# Fitting a minibinder to a phage integrase domain

The target is a phage integrase central domain-containing protein from Phaeobacter inhibens.

Target sequence: MRQRMPKPGTLGGLISTYFAEEHFLERSKATKREYRMCVRILHPIRDTPVSTIDTPLLAAIHDKLAKKYSWDKANRVRNFLIQVFKFCIPKGLISKNFAEAVIKKNRARKTRPRRIGLGRLRRFRRF

Starting binder sequence: MSDELFIAGVLLDLAEVVASGSEEEVKKALKDGAKEIRKEVGPELSKKEFVELAKKLIEEMYELIKKQAKEYLDSDGFDKMVEKFIKELEKV

Co-folded model of the target and the binder:
Amino acid sequence: MRQRMPKPGTLGGLISTYFAEEHFLERSKATKREYRMCVRILHPIRDTPVSTIDTPLLAAIHDKLAKKYSWDKANRVRNFLIQVFKFCIPKGLISKNFAEAVIKKNRARKTRPRRIGLGRLRRFRRF
Amino acid sequence: MSDELFIAGVLLDLAEVVASGSEEEVKKALKDGAKEIRKEVGPELSKKEFVELAKKLIEEMYELIKKQAKEYLDSDGFDKMVEKFIKELEKV
């Protein structure tokens, strides 16, 4: 039988930990739908090692999501990651909530290009 | 593990559409859900390997997803939805 455990030390692992607790089942239908959307958007980068997650990386991901989908969806995924990281910090799975420092977007705001090293994004080429 | 969460999310979204959508919305959602899974779960796999994997993952999680889907569909409704969805998975 295949094990249903996430890869430890990855973004996908943090997300799976978040959903394994019963607090998720008590959320509204709208919130559960929101979270399902975010999971599907983040699926291509699920194997991202937690050790590589910092605010510049998440800001670059946020920019890519805004271009691929919309400013609104990018902000919603950012908010989801804030909740996931907040839950995982007391468990010792990530040291800081790096998503909190990512600045929200809206169509009234001008966005400066972010200059993260392209090598750091190679694992995200499908993304 | 995140393949399981991805598939579960697709199935729960489908259950919601089946519960409240028109026949045409349901038909479109089944097709779109199957295409989405094909694209994101094992995209490098052959069609036969993909269908086998997707069916296996659905089977492993069936009761968990069915329990969560109860807010949308009764047991018979869910079973019929999954039967139709598996046929769509076999087409992509």
């Amino acid at each position: 039988m295949r094990q249903r455990m996430p890869k430890p030390g990855t973004l996908g692992g943090l997300i799976s930990t978040y959903f394994a607790e019963e607090h998720f089942l008590e959320r509204s239908k709208a919130t559960k739908r929101e979270y399902r959307m975010c999971v599907r958007i983040l699926h291509p980068i699920r194997d991202t090692p937690v050790s590589t997650i910092d605010t510049p990386l998440l800001a670059a991901i946020h920019d890519k999501l805004a271009k691929k989908y919309s400013w609104d969806k990018a902000n919603r995924v950012r908010n989801f990651l804030i909740q996931v990281f907040k839950f995982c910090i007391p468990k010792g799975l990530i040291s800081k909530n790096f998503a909190e420092a990512v600045i929200k977007k809206n169509r009234a705001r001008k966005t400066r290009p972010r200059r993260i090293g392209l090598g750091r994004l190679r694992r995200f080429r499908r993304f | 593990m995140s393949d399981e969460l991805f598939i579960a999310g697709v199935l729960l979204d489908l259950a919601e559409v089946v519960a409240s959508g028109s026949e045409e919305e349901v038909k479109k959602a089944l097709k779109d859900g199957a295409k989405e899974i094909r694209k994101e779960v094992g995209p490098e796999l052959s069609k036969k390997e993909f269908v086998e994997l997707a069916k296996k993952l659905i089977e492993e999680m069936y009761e968990l997803i069915k329990k969560q889907a109860k807010e949308y569909l009764d047991s018979d409704g869910f079973d019929k939805m999954v039967e139709k969805f598996i046929k769509e998975l076999e087409k992509v």

All structures and binding effects here are computer predictions, not measurements.

## Acidic side chains and their neighbours

Would one expect a binder with threonine in place of Phe6 and tyrosine in place of Glu60 to bind less well than the starting design? Yes, far weaker binding is predicted, and the start remains the running best. Phe6 rests against the target's Arg40 and His43, while Glu60 only grazes its Arg4. Losing the aromatic ring is the likelier cause, but the mutant has no reliable bound structure to confirm it.

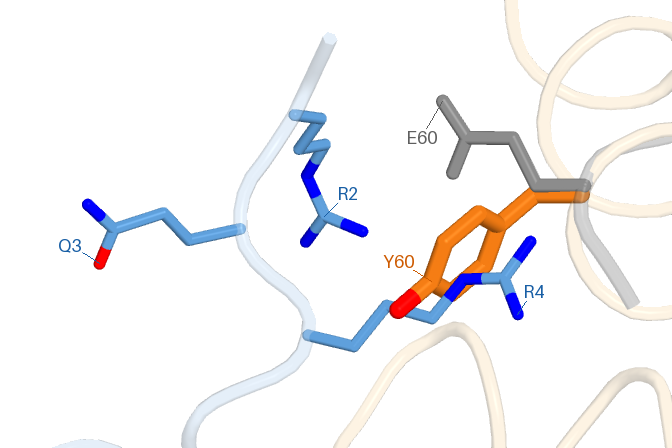
Tyrosine in place of Glu60, overlaid on the earlier pose near target Arg2 and Arg4, with the old side chain gray, the new one orange and target residues blue. In every panel, a dashed line is a polar contact in that particular model; the text follows the consensus of the predictions, so the two can differ.

Would arginine in place of Glu60, with isoleucine in place of Glu71, be a gain or a loss? A large predicted loss, with no dependable placement of the binder. Isoleucine cannot keep Glu71's salt bridge to target Lys32, and the new arginine could repel target Arg4. Either mutation may be responsible.

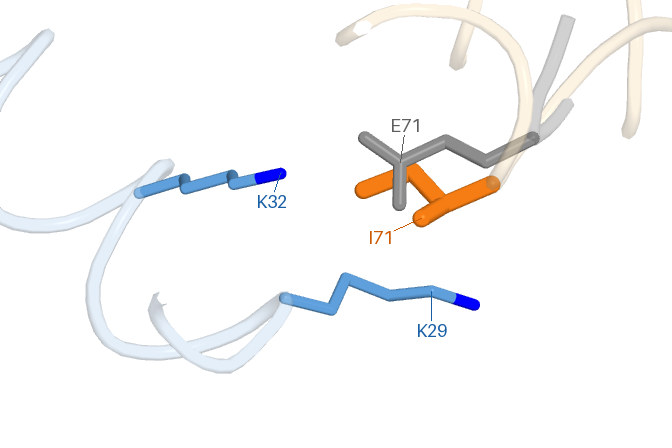
Isoleucine in place of Glu71, with target Lys29 and Lys32.

Does lysine in place of Leu57 do anything to binding at all? Not really: the prediction is neutral, and leucine stays. Leu57 has no lasting target contact, whereas lysine brings a like charge near target Arg4, apparently at little cost. Elsewhere, binder Met1 meets target Gly12 and binder Val10 leaves target Arg40.

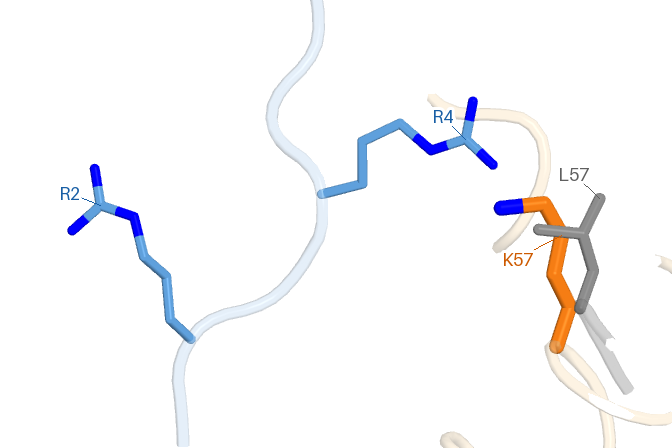
Lysine in place of Leu57, with target Arg2 and Arg4.

Is tryptophan in place of Asp13, with aspartate in place of Glu36, expected to weaken binding? Yes, much weaker binding is predicted, and the bound arrangement becomes uncertain. Asp13 forms salt bridges with target Arg36 and Arg40, and Glu36 also pairs with that Arg40. A bulky neutral ring and a shorter acid plausibly disrupt this network, though their shares cannot be separated.

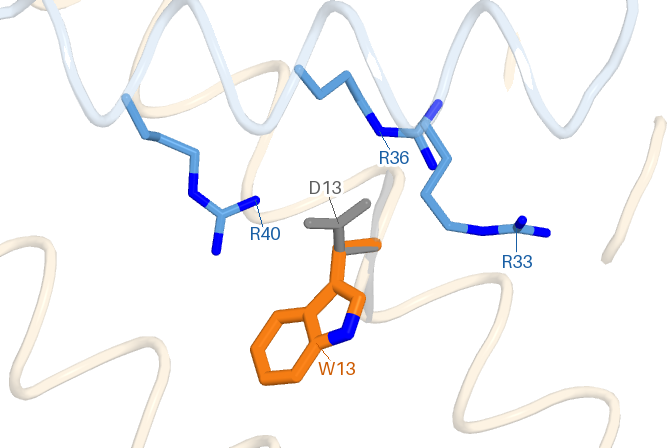
Tryptophan in place of Asp13, overlaid on the earlier pose near target Arg33, Arg36 and Arg40.

Is leucine in place of Glu40 a gain or a loss? A predicted loss, without a trustworthy bound structure. Glu40 only brushes the target's His43 and Pro44, so its contacts do not explain the result. Its negative charge may help beside so many target arginines.

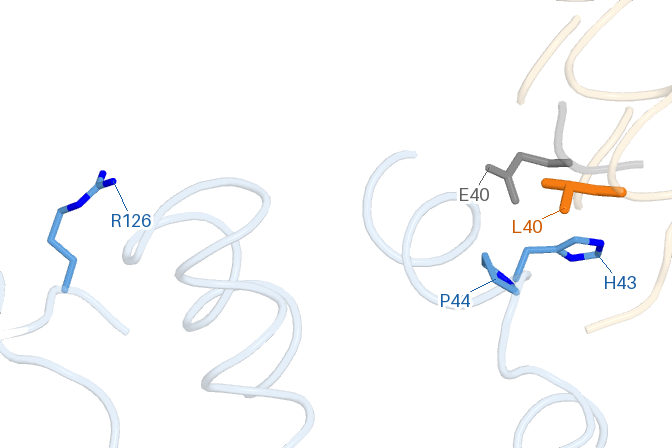
Leucine in place of Glu40, with target His43, Pro44 and Arg126.

## The middle of helix 1 and the flanking helices

Does alanine in place of Gly9 affect binding at all? Yes, it greatly strengthens predicted binding, and this mutant becomes the running best. Glycine offers only a backbone hydrogen bond to target Arg40, while alanine nestles against the target's Arg36, Val39 and Arg40. Binder Leu5 also shifts from target Ser16 to Val39. The methyl group probably fills a small gap between the valine and the arginines' hydrocarbon stems, and alanine may also steady helix 1.

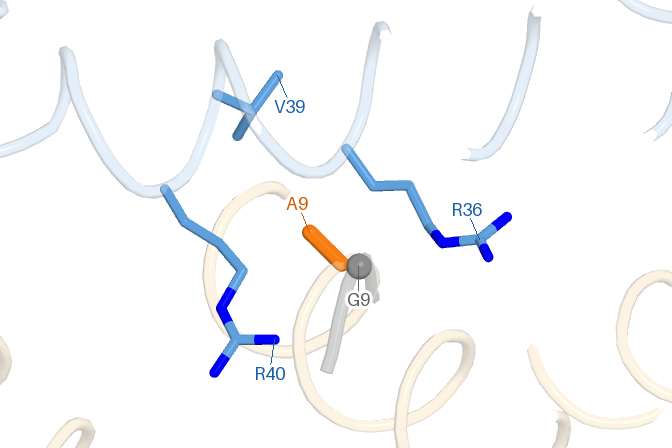
Alanine in place of Gly9, with target Arg36, Val39 and Arg40.

Is weaker binding expected with glutamate in place of Gln68, now that the binder carries Ala9? No, comparable binding is predicted, and glutamine stays. This helix 3 position trades contact with target Leu25 for a salt bridge to target Lys32. The cost of stripping water from the charges may offset their attraction.

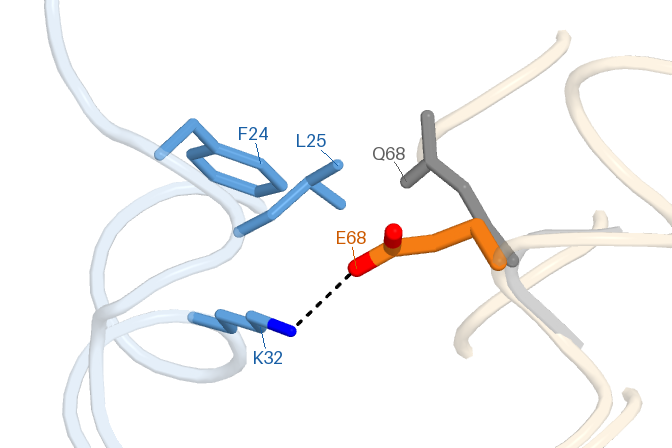
Glutamate in place of Gln68, with target Phe24, Leu25 and Lys32.

Would tyrosine in place of both Ala9 and Glu40 be a gain or a loss? A computed loss. Tyr9 touches the same target residues as alanine, while Tyr40 lies against target Pro44 and Arg126 and hydrogen-bonds to the latter's backbone. However, binder Glu71 loses its salt bridge to target Lys32, and binder Lys56 nears the like charge of target Arg4. The larger rings may nudge the whole binder out of position.

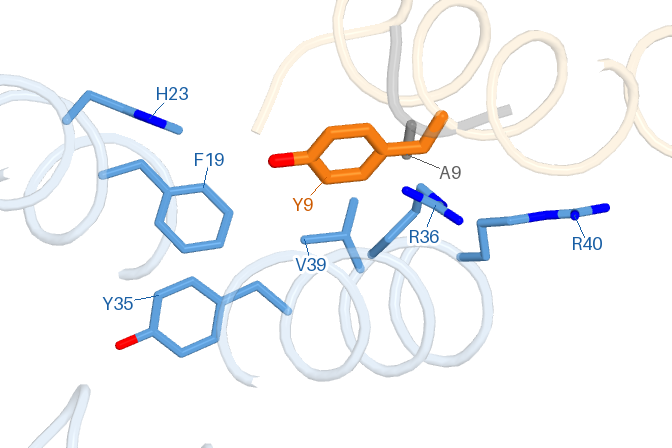
Tyrosine in place of Ala9, with target residues including Phe19, Arg36, Val39 and Arg40.

Do phenylalanine in place of Glu71 and methionine in place of Tyr72 change binding at all? Yes, they are predicted to weaken it. Both original residues lean on target Lys29, and Glu71 adds a backbone hydrogen bond there and a salt bridge to target Lys32. Neither replacement holds a steady contact, which probably loosens helix 3's grip.

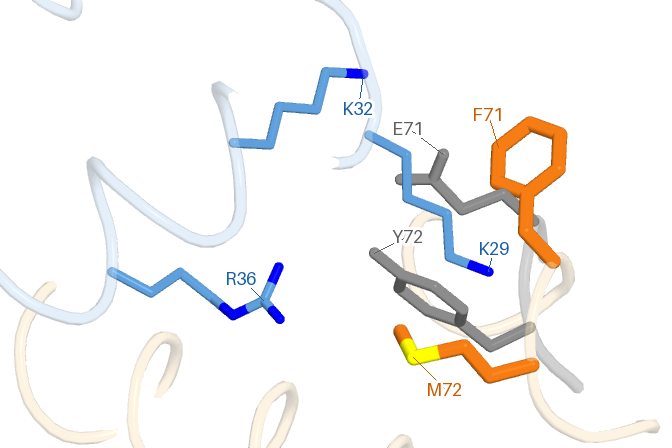
Phenylalanine in place of Glu71 and methionine in place of Tyr72, with target Lys29, Lys32 and Arg36.

## Along helix 1 and across to helix 3

Is a mutant with lysine in place of Glu4 and asparagine in place of Glu71 predicted to bind less well than the running best? Yes, weaker binding is expected. Glu4 pairs with target Arg2 and touches target Arg4, and lysine does neither. Asn71 still meets target Lys29 but loses the hydrogen bond and the salt bridge. New contacts by binder Leu5 and Glu40 apparently cannot make up for the missing acids.

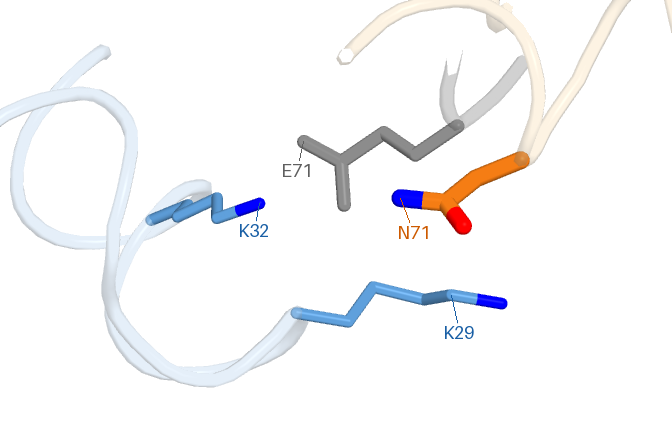
Asparagine in place of Glu71, with target Lys29 and Lys32.

Would aspartate in place of both Glu4 and Ala9 help or hurt? It hurts predicted binding badly, and no convincing complex emerges. Asp9 would put a charge where the methyl meets target Val39, and burying it could be costly even beside arginines. The shorter reach of Asp4 may also contribute.

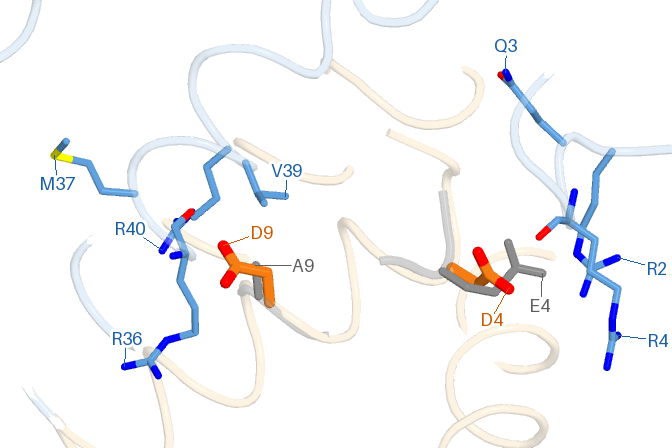
Aspartate in place of Ala9 and Glu4, overlaid on the earlier pose near target Arg2, Arg4, Arg36, Val39 and Arg40.

Does methionine in place of Ala9, with alanine in place of Asp13, make any difference? Yes, modelled binding is far weaker. Met9 reaches the target's Phe19 and Phe24 and keeps its Arg36 and Val39, but leaves its Arg40. Ala13 merely skims target Arg36, with the salt bridges gone. Binder Ser2 and Leu12 gain contacts while Leu5 and Val10 lose some. The new hydrophobic contacts seem a poor exchange for the charge pairs, although methionine's bulk could itself do harm.

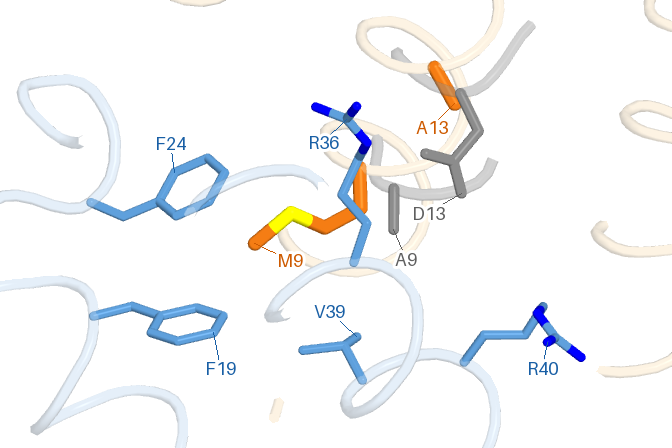
Methionine in place of Ala9 and alanine in place of Asp13, with target Phe19, Phe24, Arg36, Val39 and Arg40.

Would weaker binding be expected with leucine in place of Asp13 and valine in place of Leu57? Yes, far weaker binding is predicted, and the binder's position is unresolved. Leucine is near aspartate in size but cannot form its salt bridges to target Arg36 and Arg40. Since Leu57 makes no steady contact and tolerates lysine, the lost charge is the likelier cause.

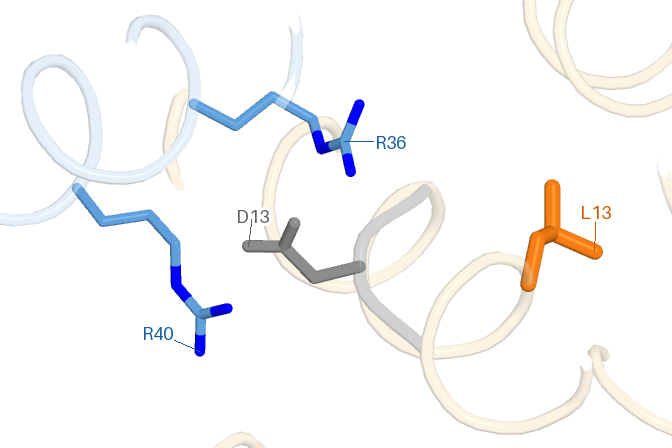
Leucine in place of Asp13, overlaid on the earlier pose near target Arg36 and Arg40.

## Helix 3 and the amino termini

Is serine in place of Gln68 a gain or a loss? Neither, by prediction, so the running best is unchanged. Serine hardly reaches target Leu25, which glutamine lies against, while binder Glu4 gains a salt bridge to target Arg4 and binder Glu40 settles against target Pro44. Together with the glutamate mutant, this suggests a tolerant position.

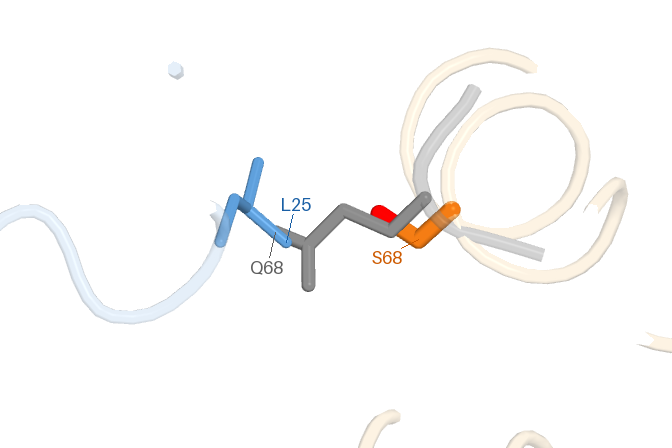
Serine in place of Gln68, with target Leu25.

Do glycine in place of Met1 and leucine in place of Asp3 do anything to binding? Yes, predicted binding falls sharply, leaving no reliable bound structure. In the running best, Met1 lies against the target's Gly12, Ile15, Val39, Leu42 and His43, while Asp3 hydrogen-bonds to that histidine and pairs with target Arg46. The mutations remove a likely hydrophobic anchor and a polar one together, so neither can be blamed alone.

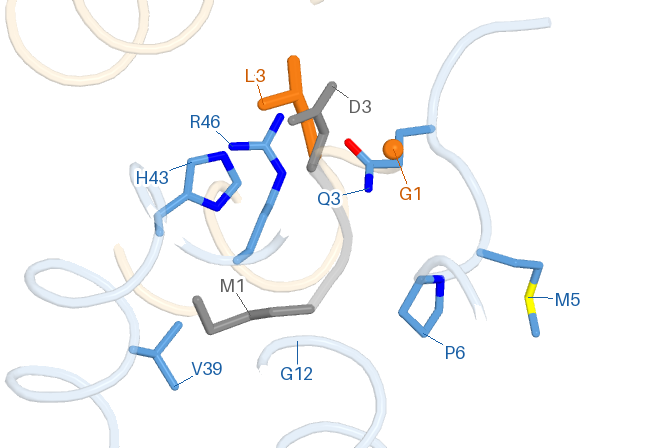
Glycine in place of Met1 and leucine in place of Asp3, overlaid on the earlier pose near target Gly12, Val39, His43 and Arg46.

Would weaker binding be expected with aspartate in place of Glu60 and isoleucine in place of Tyr72? No, better binding is predicted, and both mutations are kept. Glu60 pairs with target Arg2 in the Ala9 design, whereas Asp60 pairs with target Arg4. Ile72 gives up tyrosine's contact with target Lys29. The shorter acid may sit better, or isoleucine may help indirectly; the contacts do not settle which.

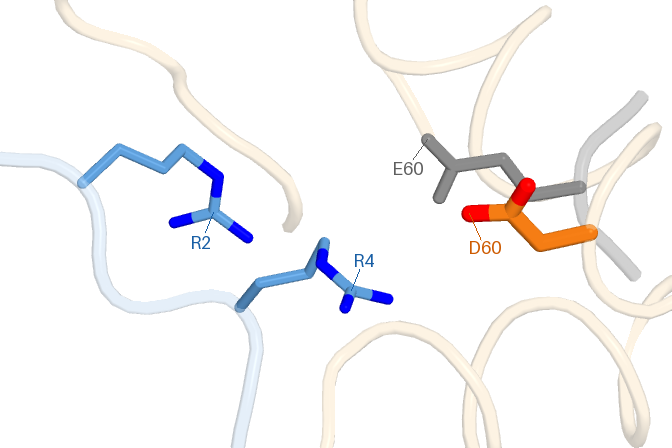
Aspartate in place of Glu60, with target Arg2 and Arg4.

## The interface as a whole

The best design overall carries alanine in place of Gly9, aspartate in place of Glu60 and isoleucine in place of Tyr72. It is predicted to bind far better than the start, through a confidently modelled interface.

Final binder sequence: MSDELFIAAVLLDLAEVVASGSEEEVKKALKDGAKEIRKEVGPELSKKEFVELAKKLIEDMYELIKKQAKEILDSDGFDKMVEKFIKELEKV

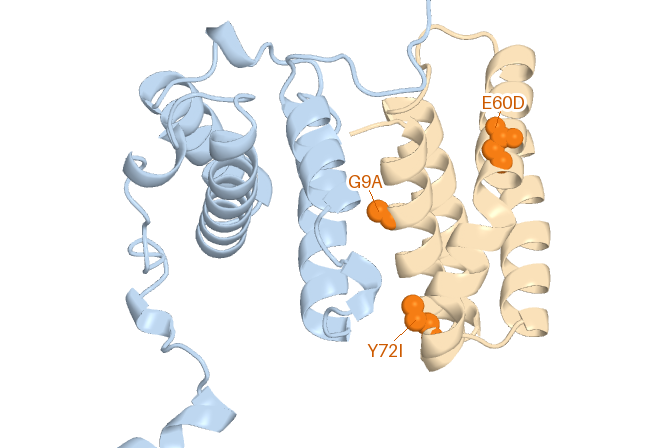
The final complex, with the target pale blue, the binder pale orange and side chains that differ from the start as orange spheres.

The predictions favor a binder that surrounds a close nonpolar fit with acids facing the target's positive charges. Helix 1 carries most of the interface. The clearest preference is for alanine at binder position 9, against target Arg36, Val39 and Arg40. Glycine does far worse, and tyrosine, methionine and aspartate each lose when paired with another mutation. Binder Met1, Leu5 and Phe6 extend the hydrophobic contact around target Val39 and His43.

Among the binder's acids, the predictions favor keeping Asp13 for target Arg36 and Arg40, and Glu71 for target Lys32. Every mutant lacking either does worse, although all carry a second mutation. Binder Asp3, Glu4, Glu16, Glu36 and Asp60 supply further salt bridges, and Glu40 is preferred to leucine despite its slight contact. Binder positions 57 and 68 appear more forgiving, and position 72 need not be aromatic, at least alongside Asp60. The predictions weigh against bulk or charge at position 9, against trimming the hydrophobic side chains at positions 1 and 6, and against exchanging interface acids for neutral or positive residues.